Client: The target is the energy transducer TonB from Hymenobacter, possibly just one domain of it. What is the binding site like?

Consultant: It spans several strands, a neighbouring helix and nearby loops, mixing hydrophobic side chains with charged ones. All structures and binding outcomes here are computed, not measured.

Client: Here is the target: MRPHFTGGDAALISYMTKNMHYPDGARQLKVTGKVYIRFILSAAGRITDASVVRGPGGGLNEEALRLVWLMPPWQPGYQRGQAVRVVCTMPIEFQL

And the starting minibinder: MKKKKFFQITFPLKDPDGKQKYVFYAIDKETGKTYEKEIKKPNMSDEEIIKTQDELLEIYRKQ

Predicted starting complex, target first:
Amino acid sequence: MRPHFTGGDAALISYMTKNMHYPDGARQLKVTGKVYIRFILSAAGRITDASVVRGPGGGLNEEALRLVWLMPPWQPGYQRGQAVRVVCTMPIEFQL
Amino acid sequence: MKKKKFFQITFPLKDPDGKQKYVFYAIDKETGKTYEKEIKKPNMSDEEIIKTQDELLEIYRKQ
Repeated sequence: MRPHFTGGDAALISYMTKNMHYPDGARQLKVTGKVYIRFILSAAGRITDASVVRGPGGGLNEEALRLVWLMPPWQPGYQRGQAVRVVCTMPIEFQL
Repeated sequence: MKKKKFFQITFPLKDPDGKQKYVFYAIDKETGKTYEKEIKKPNMSDEEIIKTQDELLEIYRKQ
């Protein structure tokens, strides 16, 4: 069973909408694109690691990491009825 | 006129046989419709995963 953001997909979309900030430097330089974050959800549904796989830079990588680190706990993944650690890969898109 | 906007996430799982797979989820932000693709491979690099995410997004936007 895959992990789920607490409150479901609608809550995840709301979290992103409410908490994303376009960094001023990136806006001035018109840096846009996707930041691909690799993060780990523990068996308790908490983020224990997060890193950038690829991103446009200019401050966007750091903002994407901030968004991931500030997430509330997830419902963890399960395998054979046991909560398990899951590696996740998530693109976060910044558009002007 | 508007491009469909999606949220995506991918994670490795094992099927009941213990074989590795990667599950690619996409969620249409406007409708809430979900899309799922499983790829059965022993390993996918981070680069392969993100390339696959981009390719799948292009397909879903045409639907």

What happens with the binder swaps T10V and T34V?

Consultant: Predicted binding is much weaker, so the start remains our baseline. In the binder's first strand, V10 keeps the backbone hydrogen bond to target T89; in its third, V34 still only grazes target D9. Each swap replaces a hydroxyl with a methyl, but the contacts don't explain the loss.

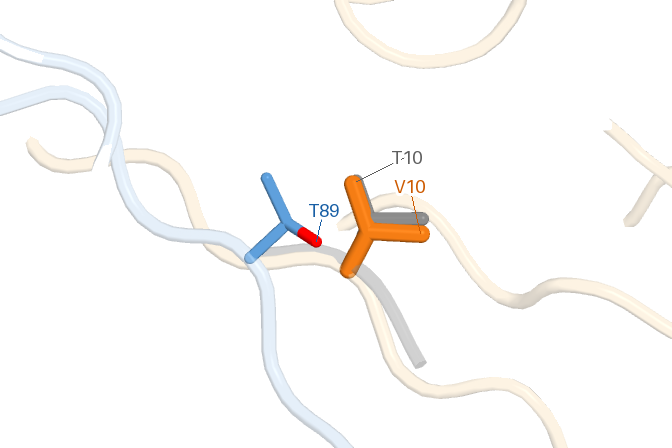
T10V beside target T89, with the old side chain gray, the new one orange and target residues blue. The close-ups each come from a single predicted structure, whose polar contacts are dashed; a bond that most other predictions lack is treated as absent in the text.

Client: What about F7I with P16K?

Consultant: Predicted affinity rises, and both swaps enter the baseline. In the first strand, F7 rests against target L12 and M90, whereas I7 meets target L12 and I13. Binder I27 also reaches target I13, and binder R61 gains a salt bridge to target E93, though binder I9 loses target C88. Loop position 16 has no steady contact either way. The smaller, branched isoleucine may fit the target helix better, but neither swap is isolated.

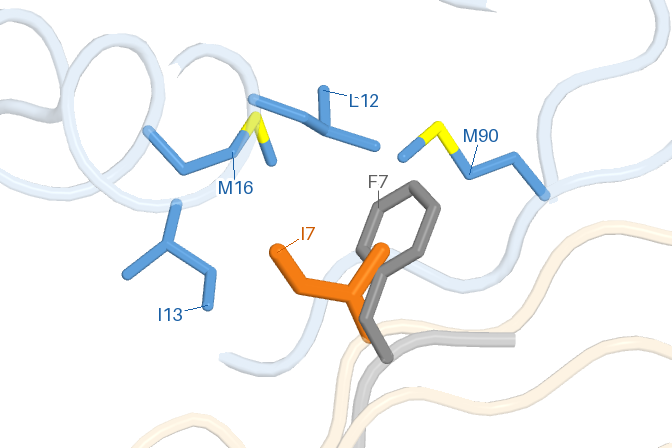
F7I with target L12, I13, M16 and M90.

Client: And I7K with K14S?

Consultant: Predicted affinity falls sharply, so neither stays. K7 leaves target L12 and I13 for M16, while S14, further along the strand, keeps little of lysine's contact with target Q79. A charge probably suits that hydrophobic patch poorly, though either swap could contribute.

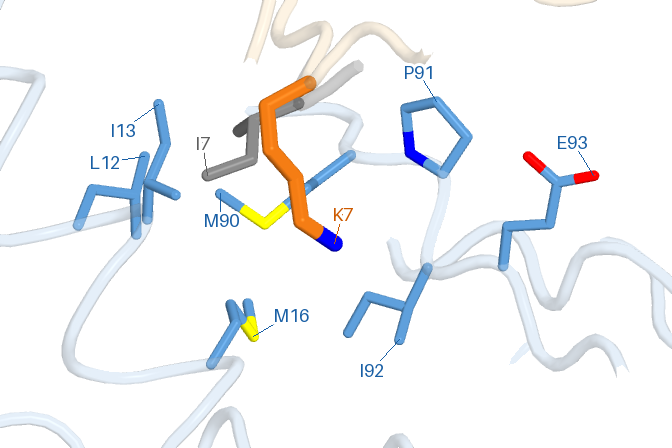
I7K among target residues including L12, I13, M16 and M90.

Client: How does Y25L fare?

Consultant: Predicted binding is about the same, and the baseline stands. Second-strand Y25 hydrogen-bonds to target R2 and D9; leucine merely lies against R2. Binder T34 and E36 pick up polar contacts with target D9 and R2 respectively, perhaps compensating.

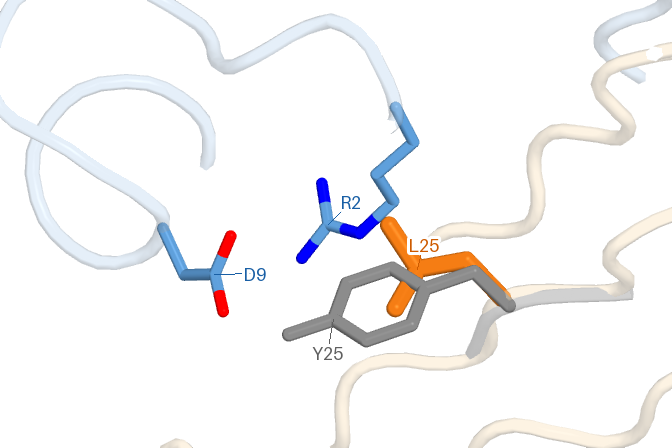
Y25L with target R2 and D9.

Client: What do F11Y and R61Y do together?

Consultant: They weaken predicted binding and are dropped. First-strand Y11 keeps target R2, P3 and V86 but loses C88, and its binder neighbours P12 and L13 lose contacts too. In the helix, Y61 gives up the salt bridge to target E93. Either the added hydroxyl at 11 or the lost charge at 61 could be responsible.

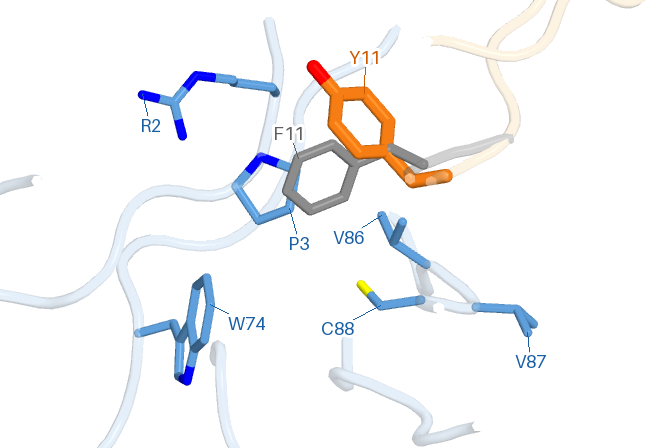
F11Y with target R2, P3, W74, V86, V87 and C88.

Client: And the step combining D28R and I50T?

Consultant: Predicted affinity holds level, so neither is kept. Second-strand position 28 loses only a faint touch on target I13. In the helix, T50 stays against target Y36 but trades contact with V53 for a hydrogen bond to R54. Binder D54 also pairs with target R54, so polar gains may offset the lost packing.

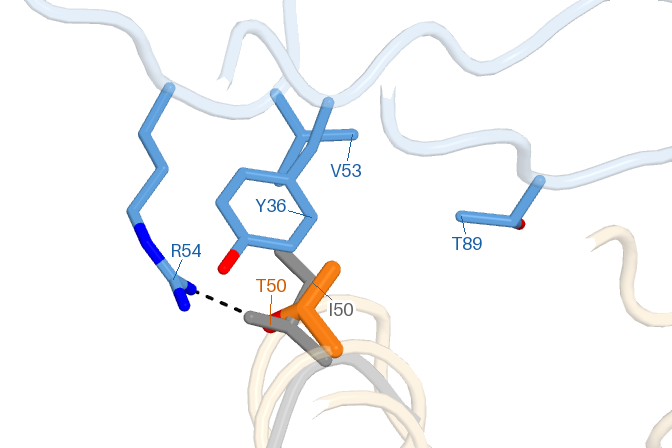
I50T with target Y36, V53, R54 and T89.

Client: What about K14Y?

Consultant: There is no real change in predicted binding, and K14 stays. Tyrosine's ring lies against target Q79 as lysine's chain does, suggesting that this contact needs no charge.

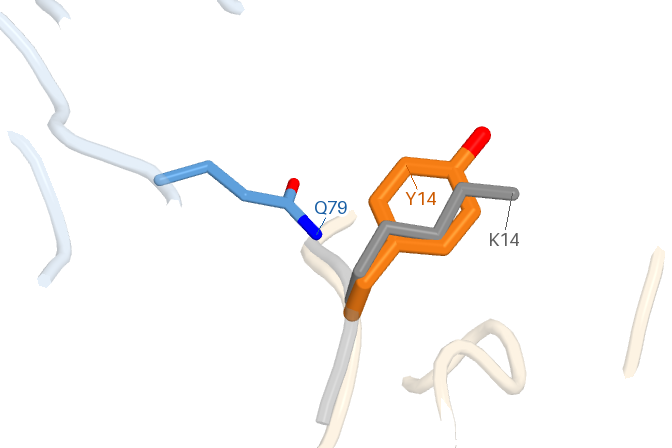
K14Y beside target Q79.

Client: And L57N?

Consultant: Predicted affinity is essentially unchanged, leaving the baseline alone. Hydrophobic or polar, this helix residue only brushes target K34.

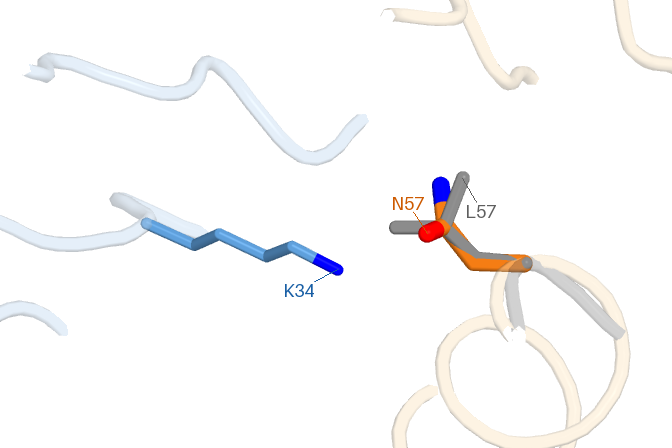
L57N beside target K34.

Client: How about L57H?

Consultant: Predicted binding again stays level, so L57 remains. Histidine adds a hydrogen bond to target K34, but binder R61 loses its bridge to target E93, possibly cancelling the gain.

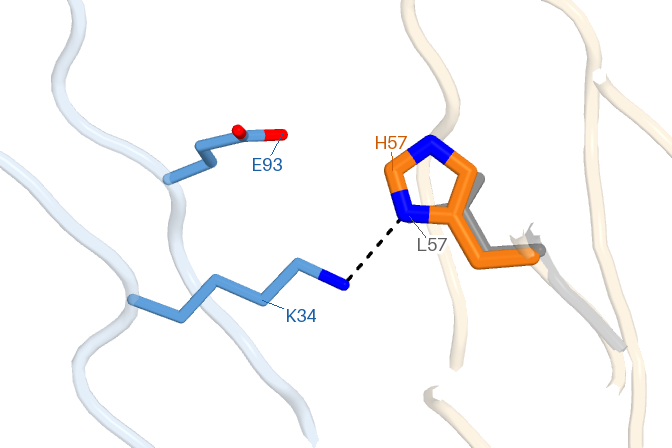
L57H with target K34 and E93.

Client: What comes of I7L with T10V?

Consultant: Weaker predicted binding, and both are discarded. L7 touches target L12 and I13 as isoleucine does, and V10 retains the backbone bond to target T89. The contacts offer no explanation, though T10V has now appeared in two losing pairs.

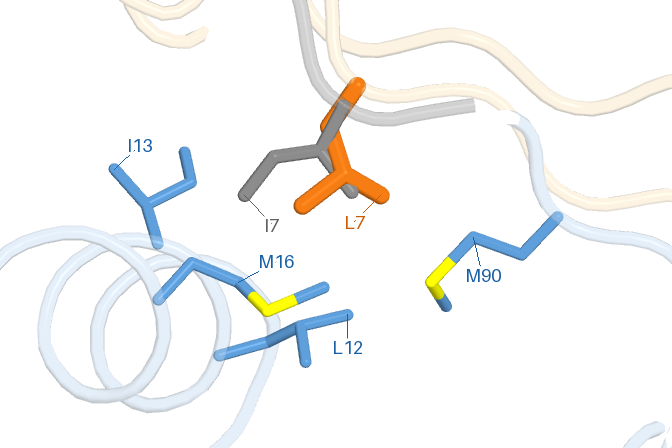
I7L with target L12, I13, M16 and M90.

Client: And I7M with I50F?

Consultant: Predicted affinity falls steeply, so the baseline holds. Both keep their old partners, while M7 adds target M16 and F50 adds target R54 and T89. Touching more need not mean fitting better: the ring may crowd the interface, or flexible methionine may cost more to hold still.

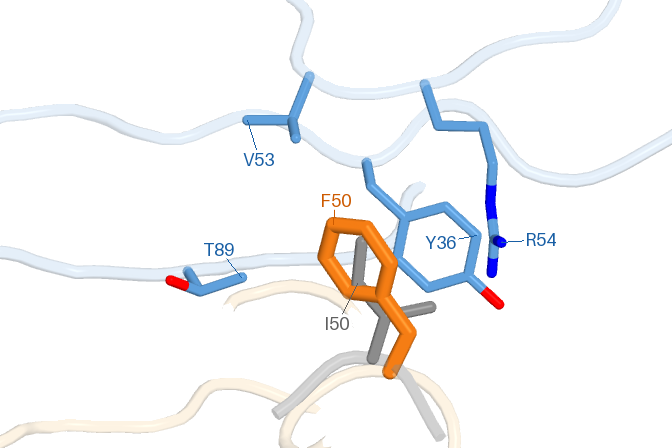
I50F with target Y36, V53, R54 and T89.

Client: What if I7L comes with Y25D?

Consultant: Predicted binding is comparable to the baseline, and neither is adopted. L7 keeps target L12 and I13. D25 loses target D9 but forms a salt bridge with target R2. Leucine thus looks tolerable, which casts more suspicion on T10V, unless D25 is masking a cost.

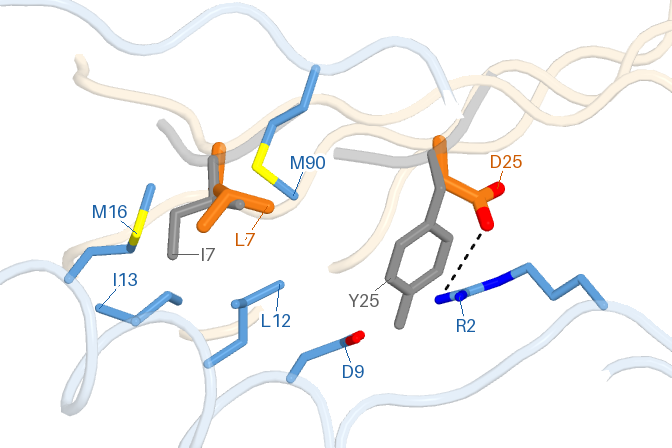
I7L and Y25D with target R2, D9, L12, I13, M16 and M90.

Client: What does D46N do?

Consultant: Predicted affinity hardly moves, and D46 stays. The neutral amide loses this helix position's salt bridge to target R38 but still rests on target V53, so the bridge seems dispensable.

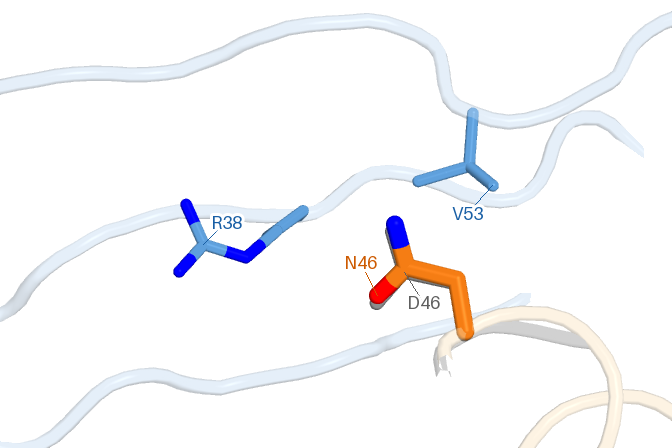
D46N with target R38 and V53.

Client: And L13H?

Consultant: Predicted binding is much the same, so the swap isn't kept. First-strand leucine sits against target R2 and V86, whereas histidine only skims target M1, Y78 and Q79. Neighbouring contacts also slip, while binder I9 regains target C88. Why the losses cost so little is unclear.

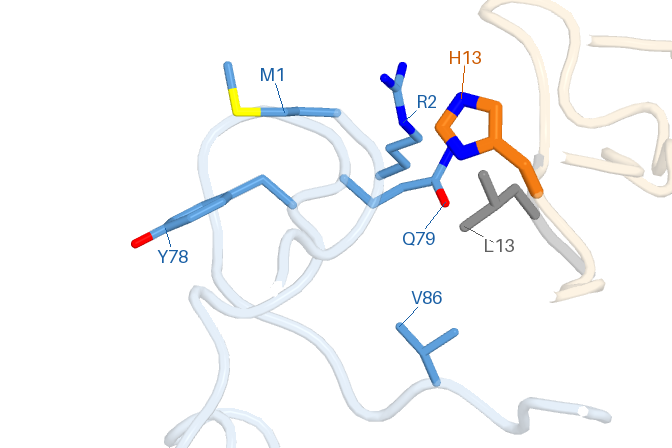
L13H with target M1, R2, Y78, Q79 and V86.

Client: How about P12L?

Consultant: Predicted binding is stronger, and this swap joins the baseline. Binder L12 keeps proline's contact with target V87 and adds a backbone hydrogen bond to it. Proline lacks a backbone NH, so replacing it plausibly extends the pairing between binder and target strands. Nearby, binder F11 reaches target W74, and binder D15 gains a backbone hydrogen bond to target Q79.

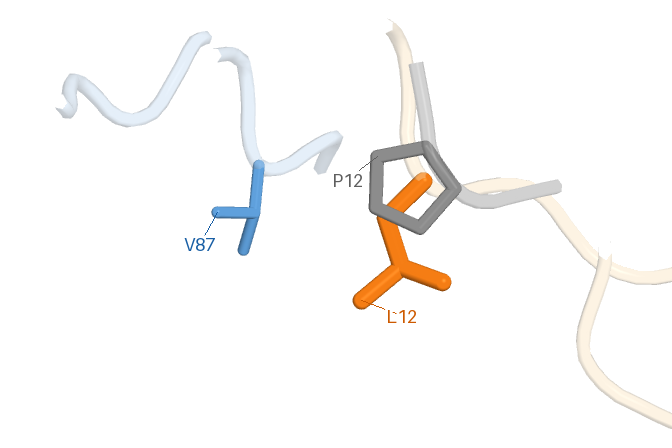
P12L beside target V87.

Client: What about I9F with D15W?

Consultant: Predicted binding becomes far weaker, and both are rejected. I9 nestles among target F39, W74, C88 and M90; phenylalanine exchanges C88 for target L12. W15 lies against target Q79 and still hydrogen-bonds to it, while binder I50 loses target V53. Extra bulk at either first-strand position may disturb the fit.

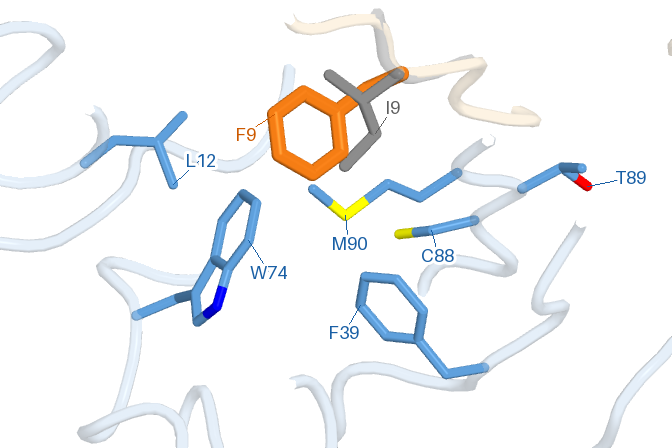
I9F with target L12, F39, W74, C88, T89 and M90.

Client: And K5V?

Consultant: Predicted affinity is about unchanged, so K5 stays. This loop lysine scarcely reaches target Q95, and valine makes no lasting contact, so probably little is at stake.

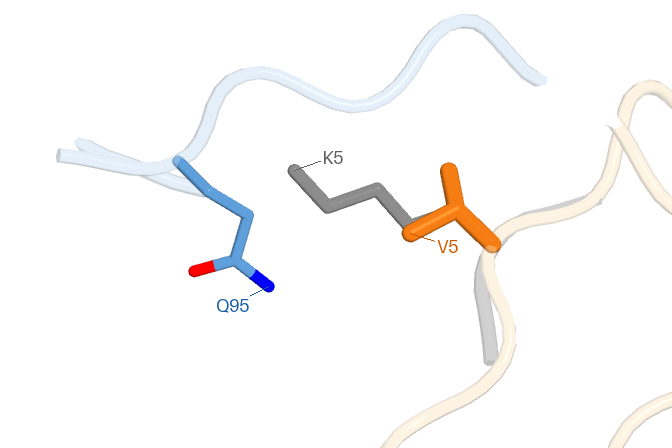
K5V near target Q95.

Client: Which design comes out best overall?

Consultant: The one carrying F7I, P12L and P16K, with much stronger predicted binding than the start and a confidently modelled interface: MKKKKFIQITFLLKDKDGKQKYVFYAIDKETGKTYEKEIKKPNMSDEEIIKTQDELLEIYRKQ

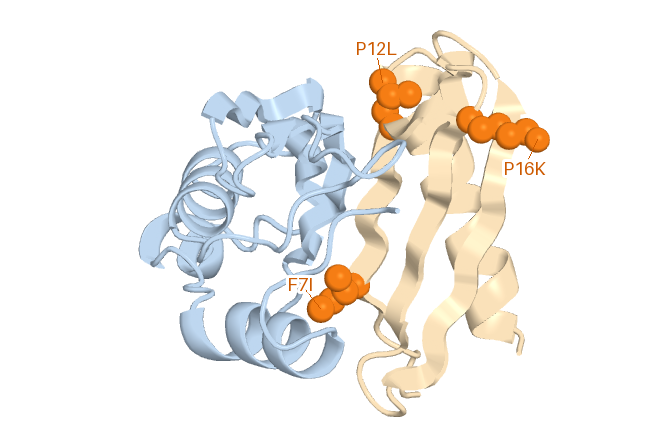
The final complex, with the target pale blue, the binder pale orange and the side chains changed by F7I, P12L and P16K as orange spheres.

Client: So what does this target want from a binder?

Consultant: The predictions favor a strand whose positions 10 and 12 bond through the backbone to target T89 and V87, with threonine at 10 and leucine rather than proline at 12. Along it, they favor well-sized hydrophobic side chains: I7 against target L12, I13 and M16; I9 among target F39, W74, C88 and M90; and F11 by target P3, W74 and V86. The binder helix adds I50 against target Y36 and V53, with D54 and R61 opposite target K34 and E93.

Binder positions 5, 13, 14, 25, 46 and 57 tolerate their single swaps without a predicted gain. The predictions discourage lysine or methionine at 7, valine at 10, large rings at 9, 15 or 50, and tyrosines at 11 and 61, though each of these warnings comes from paired swaps.